The target is an ArnR1-like winged helix-turn-helix domain-containing protein from unclassified Candidatus Bathyarchaeota.

Target sequence: MREDIPISERVLQTLHNLCATAPDLARRSEELARFLQLDMAEVERILEEYGCEGYVECYTNAEGGKRFYLTGKGIIKVCALFT

Starting nanobody, numbered sequentially along the chain: QVQLVESGGGLVQAGGSLRLSCAASGSISGIDVLGWYRQAPGKERELVAAIIVRNDEPYYADSVKGRFTISRDNAKNTVYLQMNSLKPEDTAVYYCAAHDLGLFRAYWGQGTQVTVSS

This is the structural model for those sequences.
């Protein structure tokens, strides 16, 4: 994992590393913030921006919690981070 | 380990079609994305098309949408790129790639030349 990449791209890599690649595998923002050692508000802002770009989707479970996972477009973007 | 072998390249007139094949051998179970890239002389390698292994969801670069189709034959571990309505700007070496995103590793084929003449 490249440590010199922008923090926003590290969020995408982390979703992949936690296998958050389908609705039933979606992860909460607080879990991502804990893994990245970042403020949850910063992580949520990044996730919302990626959602607007189509890289991330939000899934809300029956209990009302929001969870996030990579779309196919997001998975392809993570591919571009290594060769 | 995954080994990739491309075939199907060649010389074709503009407006023509070619179908590229990429045969994968070895363990493909850890591969998340299969894709086609191309590199023209003096240019950077660019993604052309990709397919998500889990659900066969395709992705295409804007320059090829509507003309190229990526597909897969799971029984033969083969990925295809059907290229229609070819243009001289499609001239490049085309590479098959397999991405293991969990290991941050890509496997590459040797490349196959596609030349589109006017």
């Amino acid at each position: 994992m490249r440590e010199d990449i922008p923090i926003s791209e590290r969020v995408l890599q982390t979703l992949h590393n936690l296998c958050a690649t389908a609705p039933d595998l979606a992860r909460r923002s607080e879990e991502l913030a804990r893994f990245l050692q970042l403020d949850m508000a910063e992580v949520e802002r990044i996730l919302e921006e990626y959602g607007c770009e189509g890289y991330v989707e939000c899934y809300t479970n029956a209990e009302g919690g929001k969870r996030f996972y990579l779309t196919g477009k997001g998975i392809i973007k993570v591919c571009a981070l290594f060769t | 380990q995954v080994q990739l072998v491309e075939s199907g390249g060649g010389l074709v007139q503009a407006g023509g079609s070619l179908r590229l094949s990429c045969a994968a051998s070895g363990s493909i179970s850890g591969i998340d994305v299969l894709g086609w890239y191309r590199q023209a002389p003096g240019k950077e390698r660019e993604l052309v098309a990709a397919i998500i292994v889990r659900n066969d969801e395709p992705y295409y670069a804007d320059s090829v949408k509507g003309r190229f189709t990526i597909s897969r034959d799971n029984a033969k571990n083969t990925v295809y790129l059907q290229m229609n309505s070819l243009k001289p700007e499609d001239t490049a070496v085309y590479y098959c790639a397999a991405h293991d995103l969990g290991l941050f590793r890509a496997y590459w084929g040797q490349g196959t030349q596609v030349t589109v003449s006017s």

All structures and outcomes here are computed, so every statement about binding is a prediction from a modeled interface.

The first step applies Y59F+G102T+F104L to CDR2 and CDR3 of the starting nanobody, which has no reliable pose from which to read contacts. Predicted affinity is higher, and this variant becomes the current lead. Phe59 rests against the target's Gly72, Lys73 and Ile76, Thr102 makes a backbone hydrogen bond to its Gln13, and Leu104 nestles among its Arg2, Ile5, Gln13 and Phe82. Nonpolar packing around a polar anchor may settle the pose, though no single mutation can be credited.

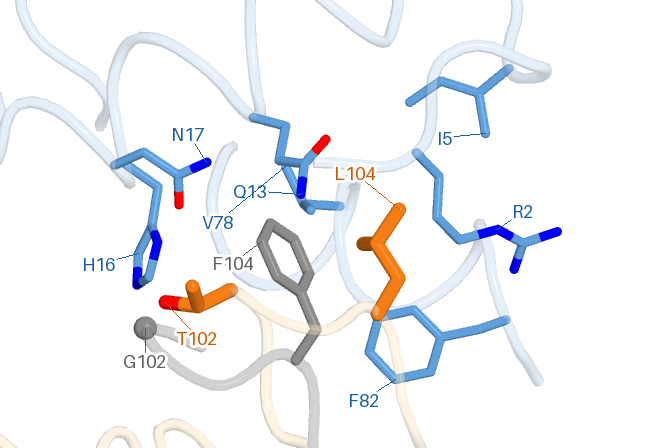
F104L and G102T near target Arg2, Ile5, Gln13 and Phe82, with old side chains gray, new ones orange and target residues blue. In every panel, a dashed line is a polar contact in that particular model; the discussion ignores those that don't recur across predictions.

L34M+D56G+A106V changes two residues without steady target contacts, along with CDR3's Ala106, which lies against the target's Phe82. The calculation disfavors it. Val106 still meets Phe82, but CDR1 loses Asp32's hydrogen bond to target His16 and Val33's packing on target Ile76, suggesting an indirect shift of that loop.

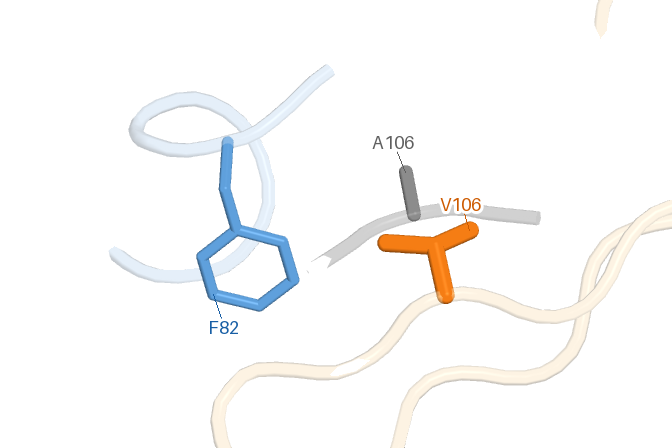
A106V beside target Phe82.

L101M+L104I alters two CDR3 leucines. Leu101 makes a backbone hydrogen bond to the target's Gln13 and packs against its His16, Ile75, Val78, Cys79 and Phe82, while Leu104 covers the patch around target Ile5. The variant is expected to be a much weaker binder and cannot be placed reliably. Both replacements are hydrophobic, so side-chain shape probably matters at one or both sites.

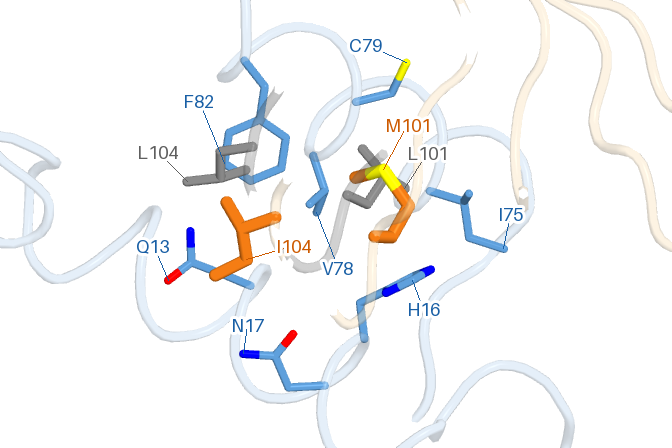
L101M and L104I near target Gln13, His16, Val78 and Phe82.

In R54F+D100K+R105G, CDR2's Arg54 only grazes the target's Thr21, and CDR3's Asp100 and Arg105 graze its Phe82. Predicted affinity is far lower, with no dependable pose. Such light contacts do not explain the loss; altered charge or loop conformation might.

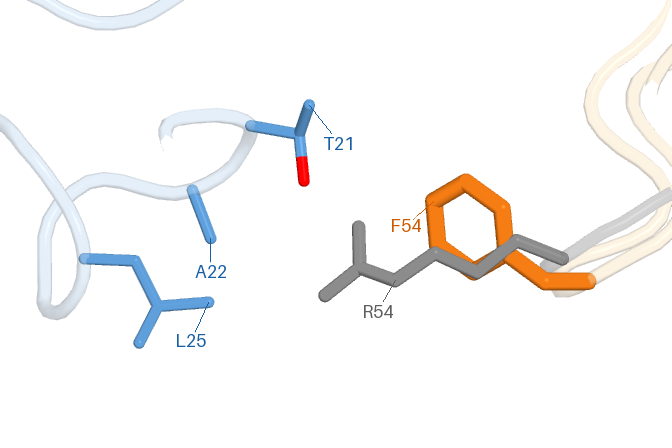
R54F overlaid on the earlier pose, near target Thr21, Ala22 and Leu25.

A50I+L103K replaces CDR2's Ala50, which brushes target Ile76, and CDR3's Leu103, which has no steady contact. It is strongly disfavored by the calculation, and the pose becomes uncertain. Isoleucine may crowd a space suited to alanine, although the new lysine could also be responsible.

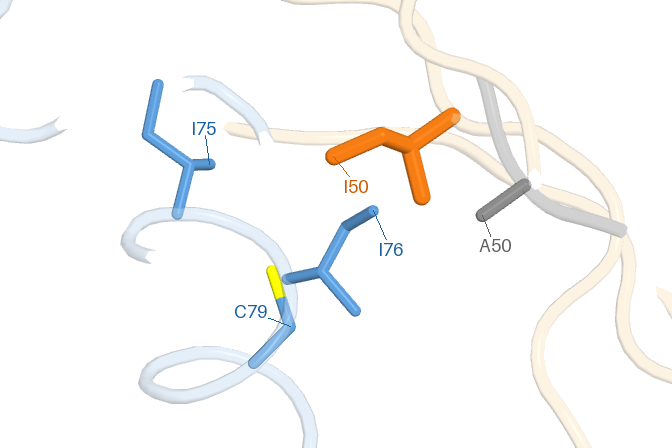
A50I beside target Ile75, Ile76 and Cys79.

D32L+D100L removes two binder carboxylates: Asp32, hydrogen-bonded to the target's His16, and Asp100, at the edge of its Phe82. The result is expected to be a weaker binder. Leu32 reaches target Ile75, Leu100 skims His16, and Ala50 and Leu104 gain packing. However, the bond to His16 is gone, and Leu101 loses its hold on target Gln13, His16 and Val78. The added nonpolar contact apparently does not compensate.

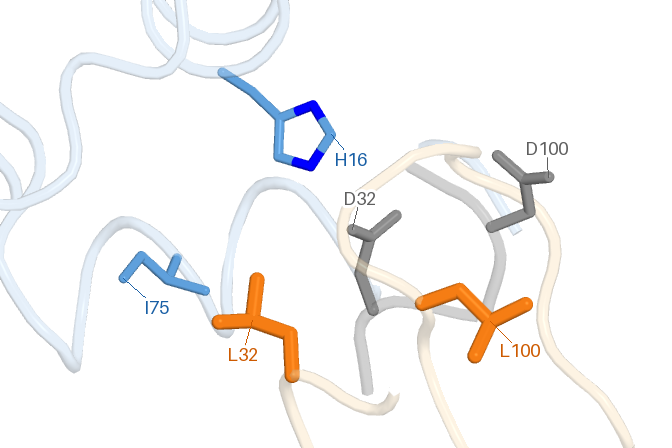
D32L and D100L near target His16 and Ile75.

Next, F59Y+T102A+R105V changes Phe59 on the target's Gly72–Ile76 stretch, Thr102 at its Gln13, and Arg105 beside its Phe82. Predicted affinity is lower. Tyr59 keeps the packing and adds a hydrogen bond to the backbone of target Lys73, while Val105 has no steady partner. Residues 101 and 102 both lose their backbone bonds to Gln13, and Leu104 leaves target Arg2, so a loosened CDR3 plausibly outweighs the new bond.

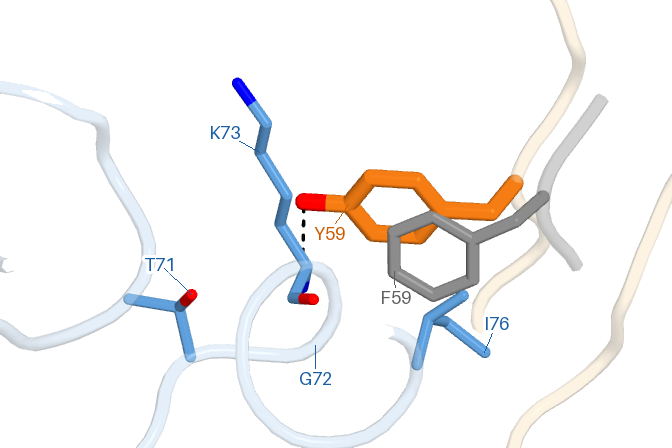
F59Y against target Gly72, Lys73 and Ile76.

I28T+N55T+H99I alters two residues without steady contacts, in CDR1 and CDR2, and CDR3's His99, which sits on the target's Cys79 and Phe82. The calculation strongly favors it, making it the current lead. Neither threonine makes a steady contact, and Ile99 keeps the histidine's partners. In the framework, Tyr37 now packs on Phe82 and hydrogen-bonds to the Cys79 backbone, and Arg45 bonds to the backbone of target Thr83. Packing by Val33 on Ile76, Leu101 on Cys79 and Trp108 on Thr83 is lost. Isoleucine may suit this nonpolar patch and let the framework settle closer, but its effect is not isolated.

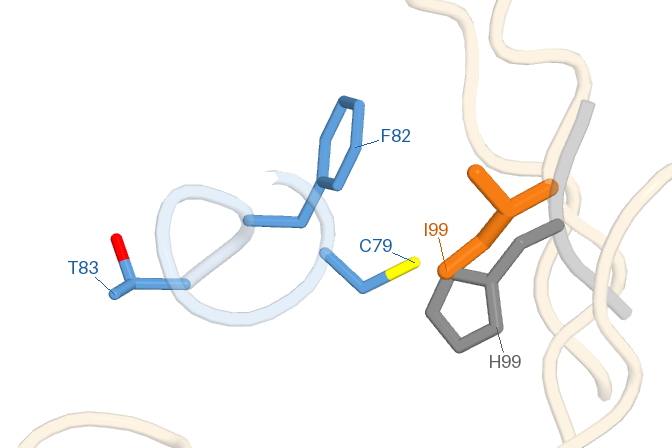
H99I near target Cys79, Phe82 and Thr83.

I52P+L104Y replaces CDR2's Ile52, which packs against the target's Gly72 and Ile75, and Leu104, which retains its patch and now has a backbone hydrogen bond to target Arg2. Predicted affinity is much lower. Tyr104 hydrogen-bonds to target Glu9 and framework Leu47 meets target Ala80, but Tyr104 lets go of Arg2 and Pro52 has no steady contact. Lost packing, and perhaps proline's constraint on the backbone, likely outweigh the gains.

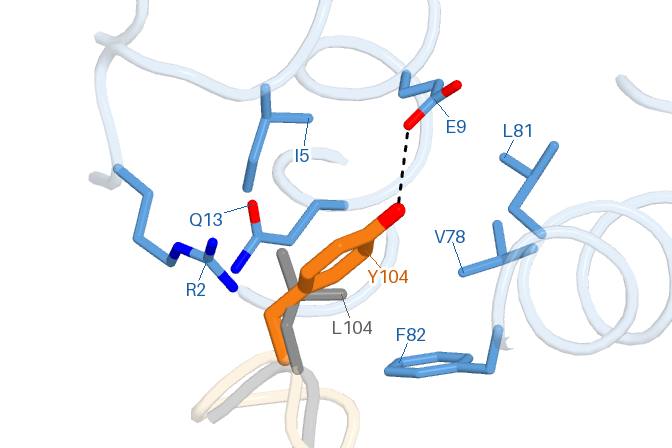
L104Y among target Arg2, Ile5, Glu9, Gln13 and Phe82.

In L103N+A106V, the binder's Leu103 just reaches target Arg2, and Ala106 lies on target Phe82. This variant is expected to be a stronger binder and becomes the current lead. Asn103 has no steady contact, while Val106 stays on Phe82. Valine may cover the ring better, and asparagine may suit an exposed position. Because A106V also appeared in a disfavored combination, its own contribution is uncertain.

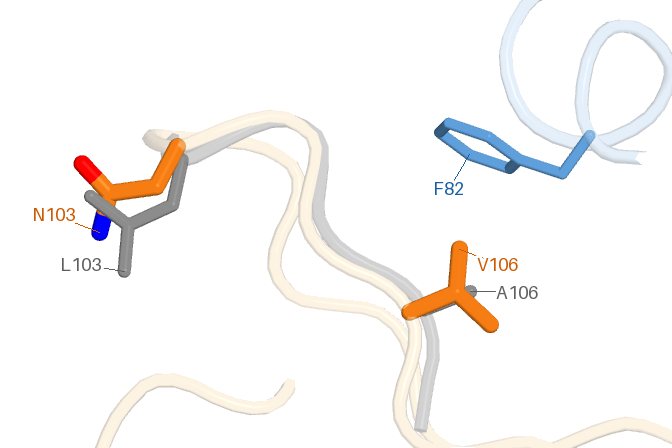
A106V and L103N with target Phe82.

V33D+I99F+L101R acts at the center of the interface: Val33 touches the target's Cys79, Ile99 its Cys79 and Phe82, and Leu101 its Gln13, His16, Ile75 and Val78. The calculation strongly disfavors it and yields no reliable pose. Burying two charges against a largely nonpolar surface is probably costly, and phenylalanine adds bulk.

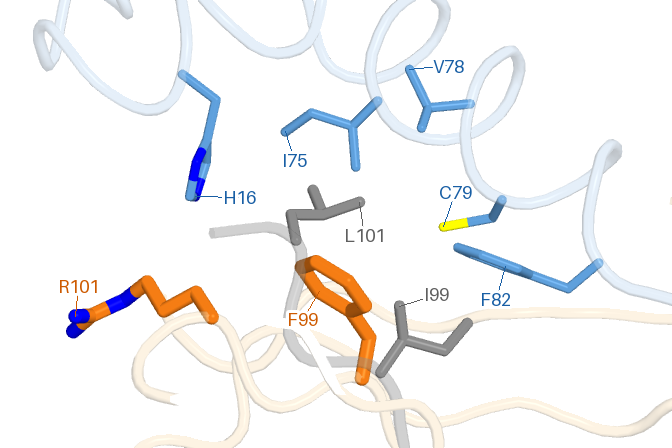
L101R and I99F overlaid on the earlier pose, near target His16, Val78, Cys79 and Phe82.

V33W+R54H+L101T revisits Val33 and Leu101 on the target's Ile75–Cys79 surface, together with Arg54 near its Thr21. Predicted affinity is far lower, and the placement is uncertain. Tryptophan may be too large for the valine site, and threonine too short and polar to stand in for leucine.

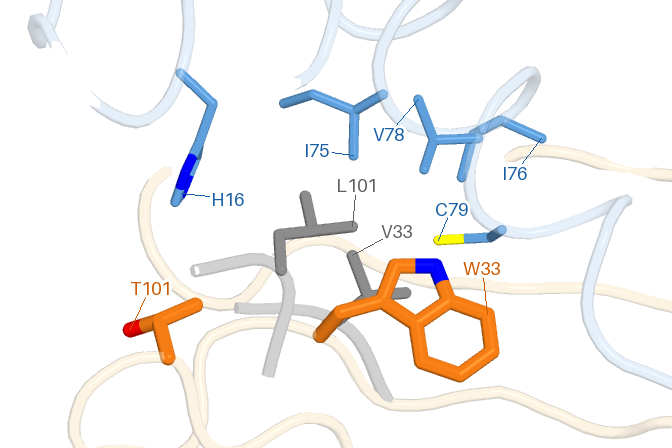
L101T and V33W overlaid on the earlier pose, near target His16, Ile75, Val78 and Cys79.

R54E+E57S+L104F changes two CDR2 residues that skim the target's Thr21 and Gly72, respectively, and Leu104, which packs on its Ile5, Gln13 and Phe82. A much weaker binder is expected, with no trustworthy pose. The starting nanobody also had Phe104 and lacked a pose, hinting that leucine fits better, though the CDR2 charge changes may contribute.

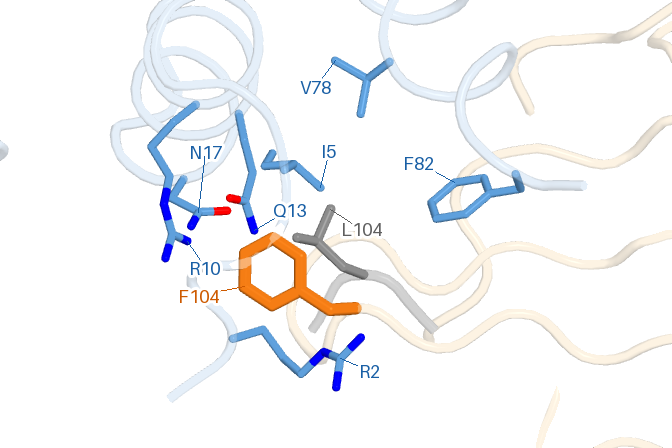
L104F overlaid on the earlier pose, near target Arg2, Ile5, Gln13 and Phe82.

D32E+V33I+T102Q lengthens three binder side chains: Asp32 at target His16, Val33 at target Cys79 and Thr102 at target Gln13. The calculation strongly disfavors the variant and cannot place it with confidence. Each keeps its general chemistry, which suggests that at least one site has little room for extra length.

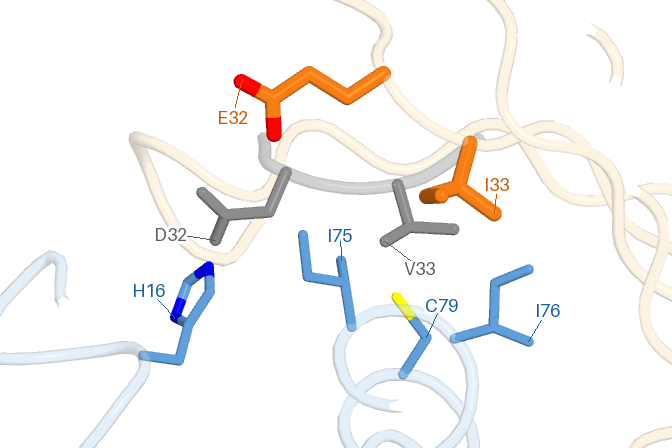
V33I and D32E near target His16, Ile75 and Cys79.

In V33A+A50L+V106Y, the outgoing residues touch the target's Cys79, Ile76 (lightly) and Phe82, respectively. Predicted affinity is much lower, without a settled pose. Alanine may leave a gap, while leucine and tyrosine may crowd sites that held small residues.

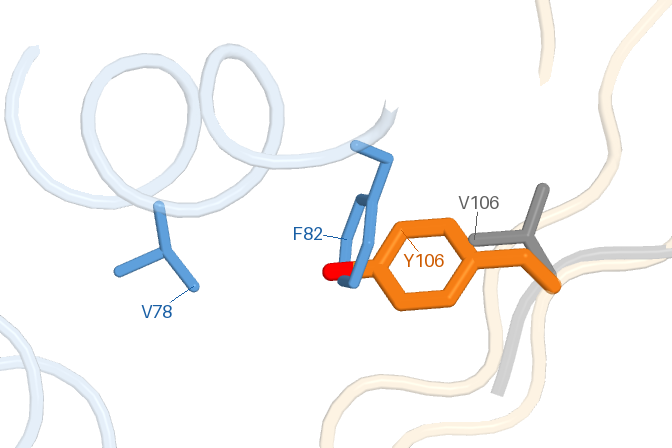
V106Y overlaid on the earlier pose, beside target Val78 and Phe82.

R54I+I99L+T102G replaces Arg54 near the target's Thr21, Ile99 on its Cys79 and Phe82, and Thr102 at its Gln13. The variant is expected to be a far weaker binder and has no reliable pose. Glycine can still form backbone hydrogen bonds, but its flexibility may unsettle CDR3, and leucine branches differently from isoleucine.

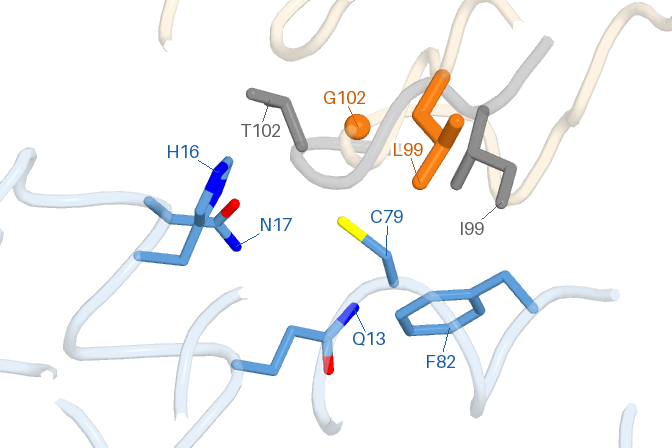
I99L and T102G near target Gln13, His16, Cys79 and Phe82.

The best design overall carries I28T+N55T+Y59F+H99I+G102T+L103N+F104L+A106V. It has a confidently modeled interface and a much higher predicted affinity than the starting nanobody.

Its sequence is: QVQLVESGGGLVQAGGSLRLSCAASGSTSGIDVLGWYRQAPGKERELVAAIIVRTDEPFYADSVKGRFTISRDNAKNTVYLQMNSLKPEDTAVYYCAAIDLTNLRVYWGQGTQVTVSS

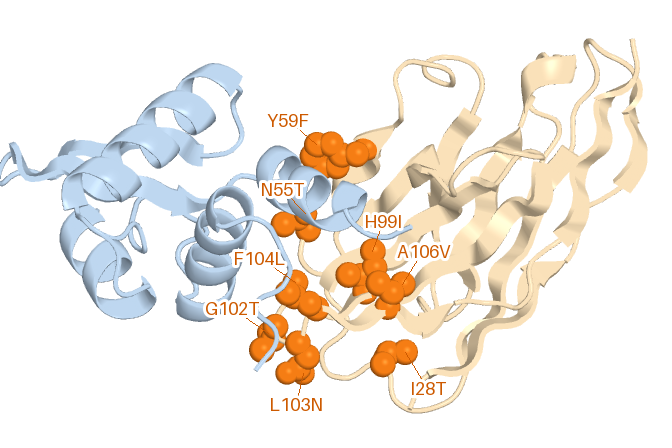
The whole final complex, with the target pale blue, the binder pale orange and side chains that differ from the start as orange spheres.

The predictions favor closely fitting hydrophobic side chains over the target's Gly72–Cys79 helical surface and the adjoining Phe82. On the binder, Val33 and Ile99 cover Cys79, Leu101 covers Ile75 and Val78, and Ile99, Leu104 and Val106 surround Phe82, while Ile52 and the Phe59 ring hold the Gly72 end. Polar anchors border this core: Asp32 bonds to target His16, residues 101 and 102 make backbone bonds to target Gln13, and framework Tyr37 and Arg45 bond to the target backbone at Cys79 and Thr83.

The calculation disfavors variants with charge at binder positions 33 and 101, more bulk at 50, aromatic rings at 33, 99, 104 or 106, or proline at 52. It also disfavors every variant that replaces Leu101, Thr102, Val33 or even the peripheral Arg54. Since mutations always came in groups, these are cautions about combinations, and they point toward preserving side-chain shape and the existing anchors before adding new contacts.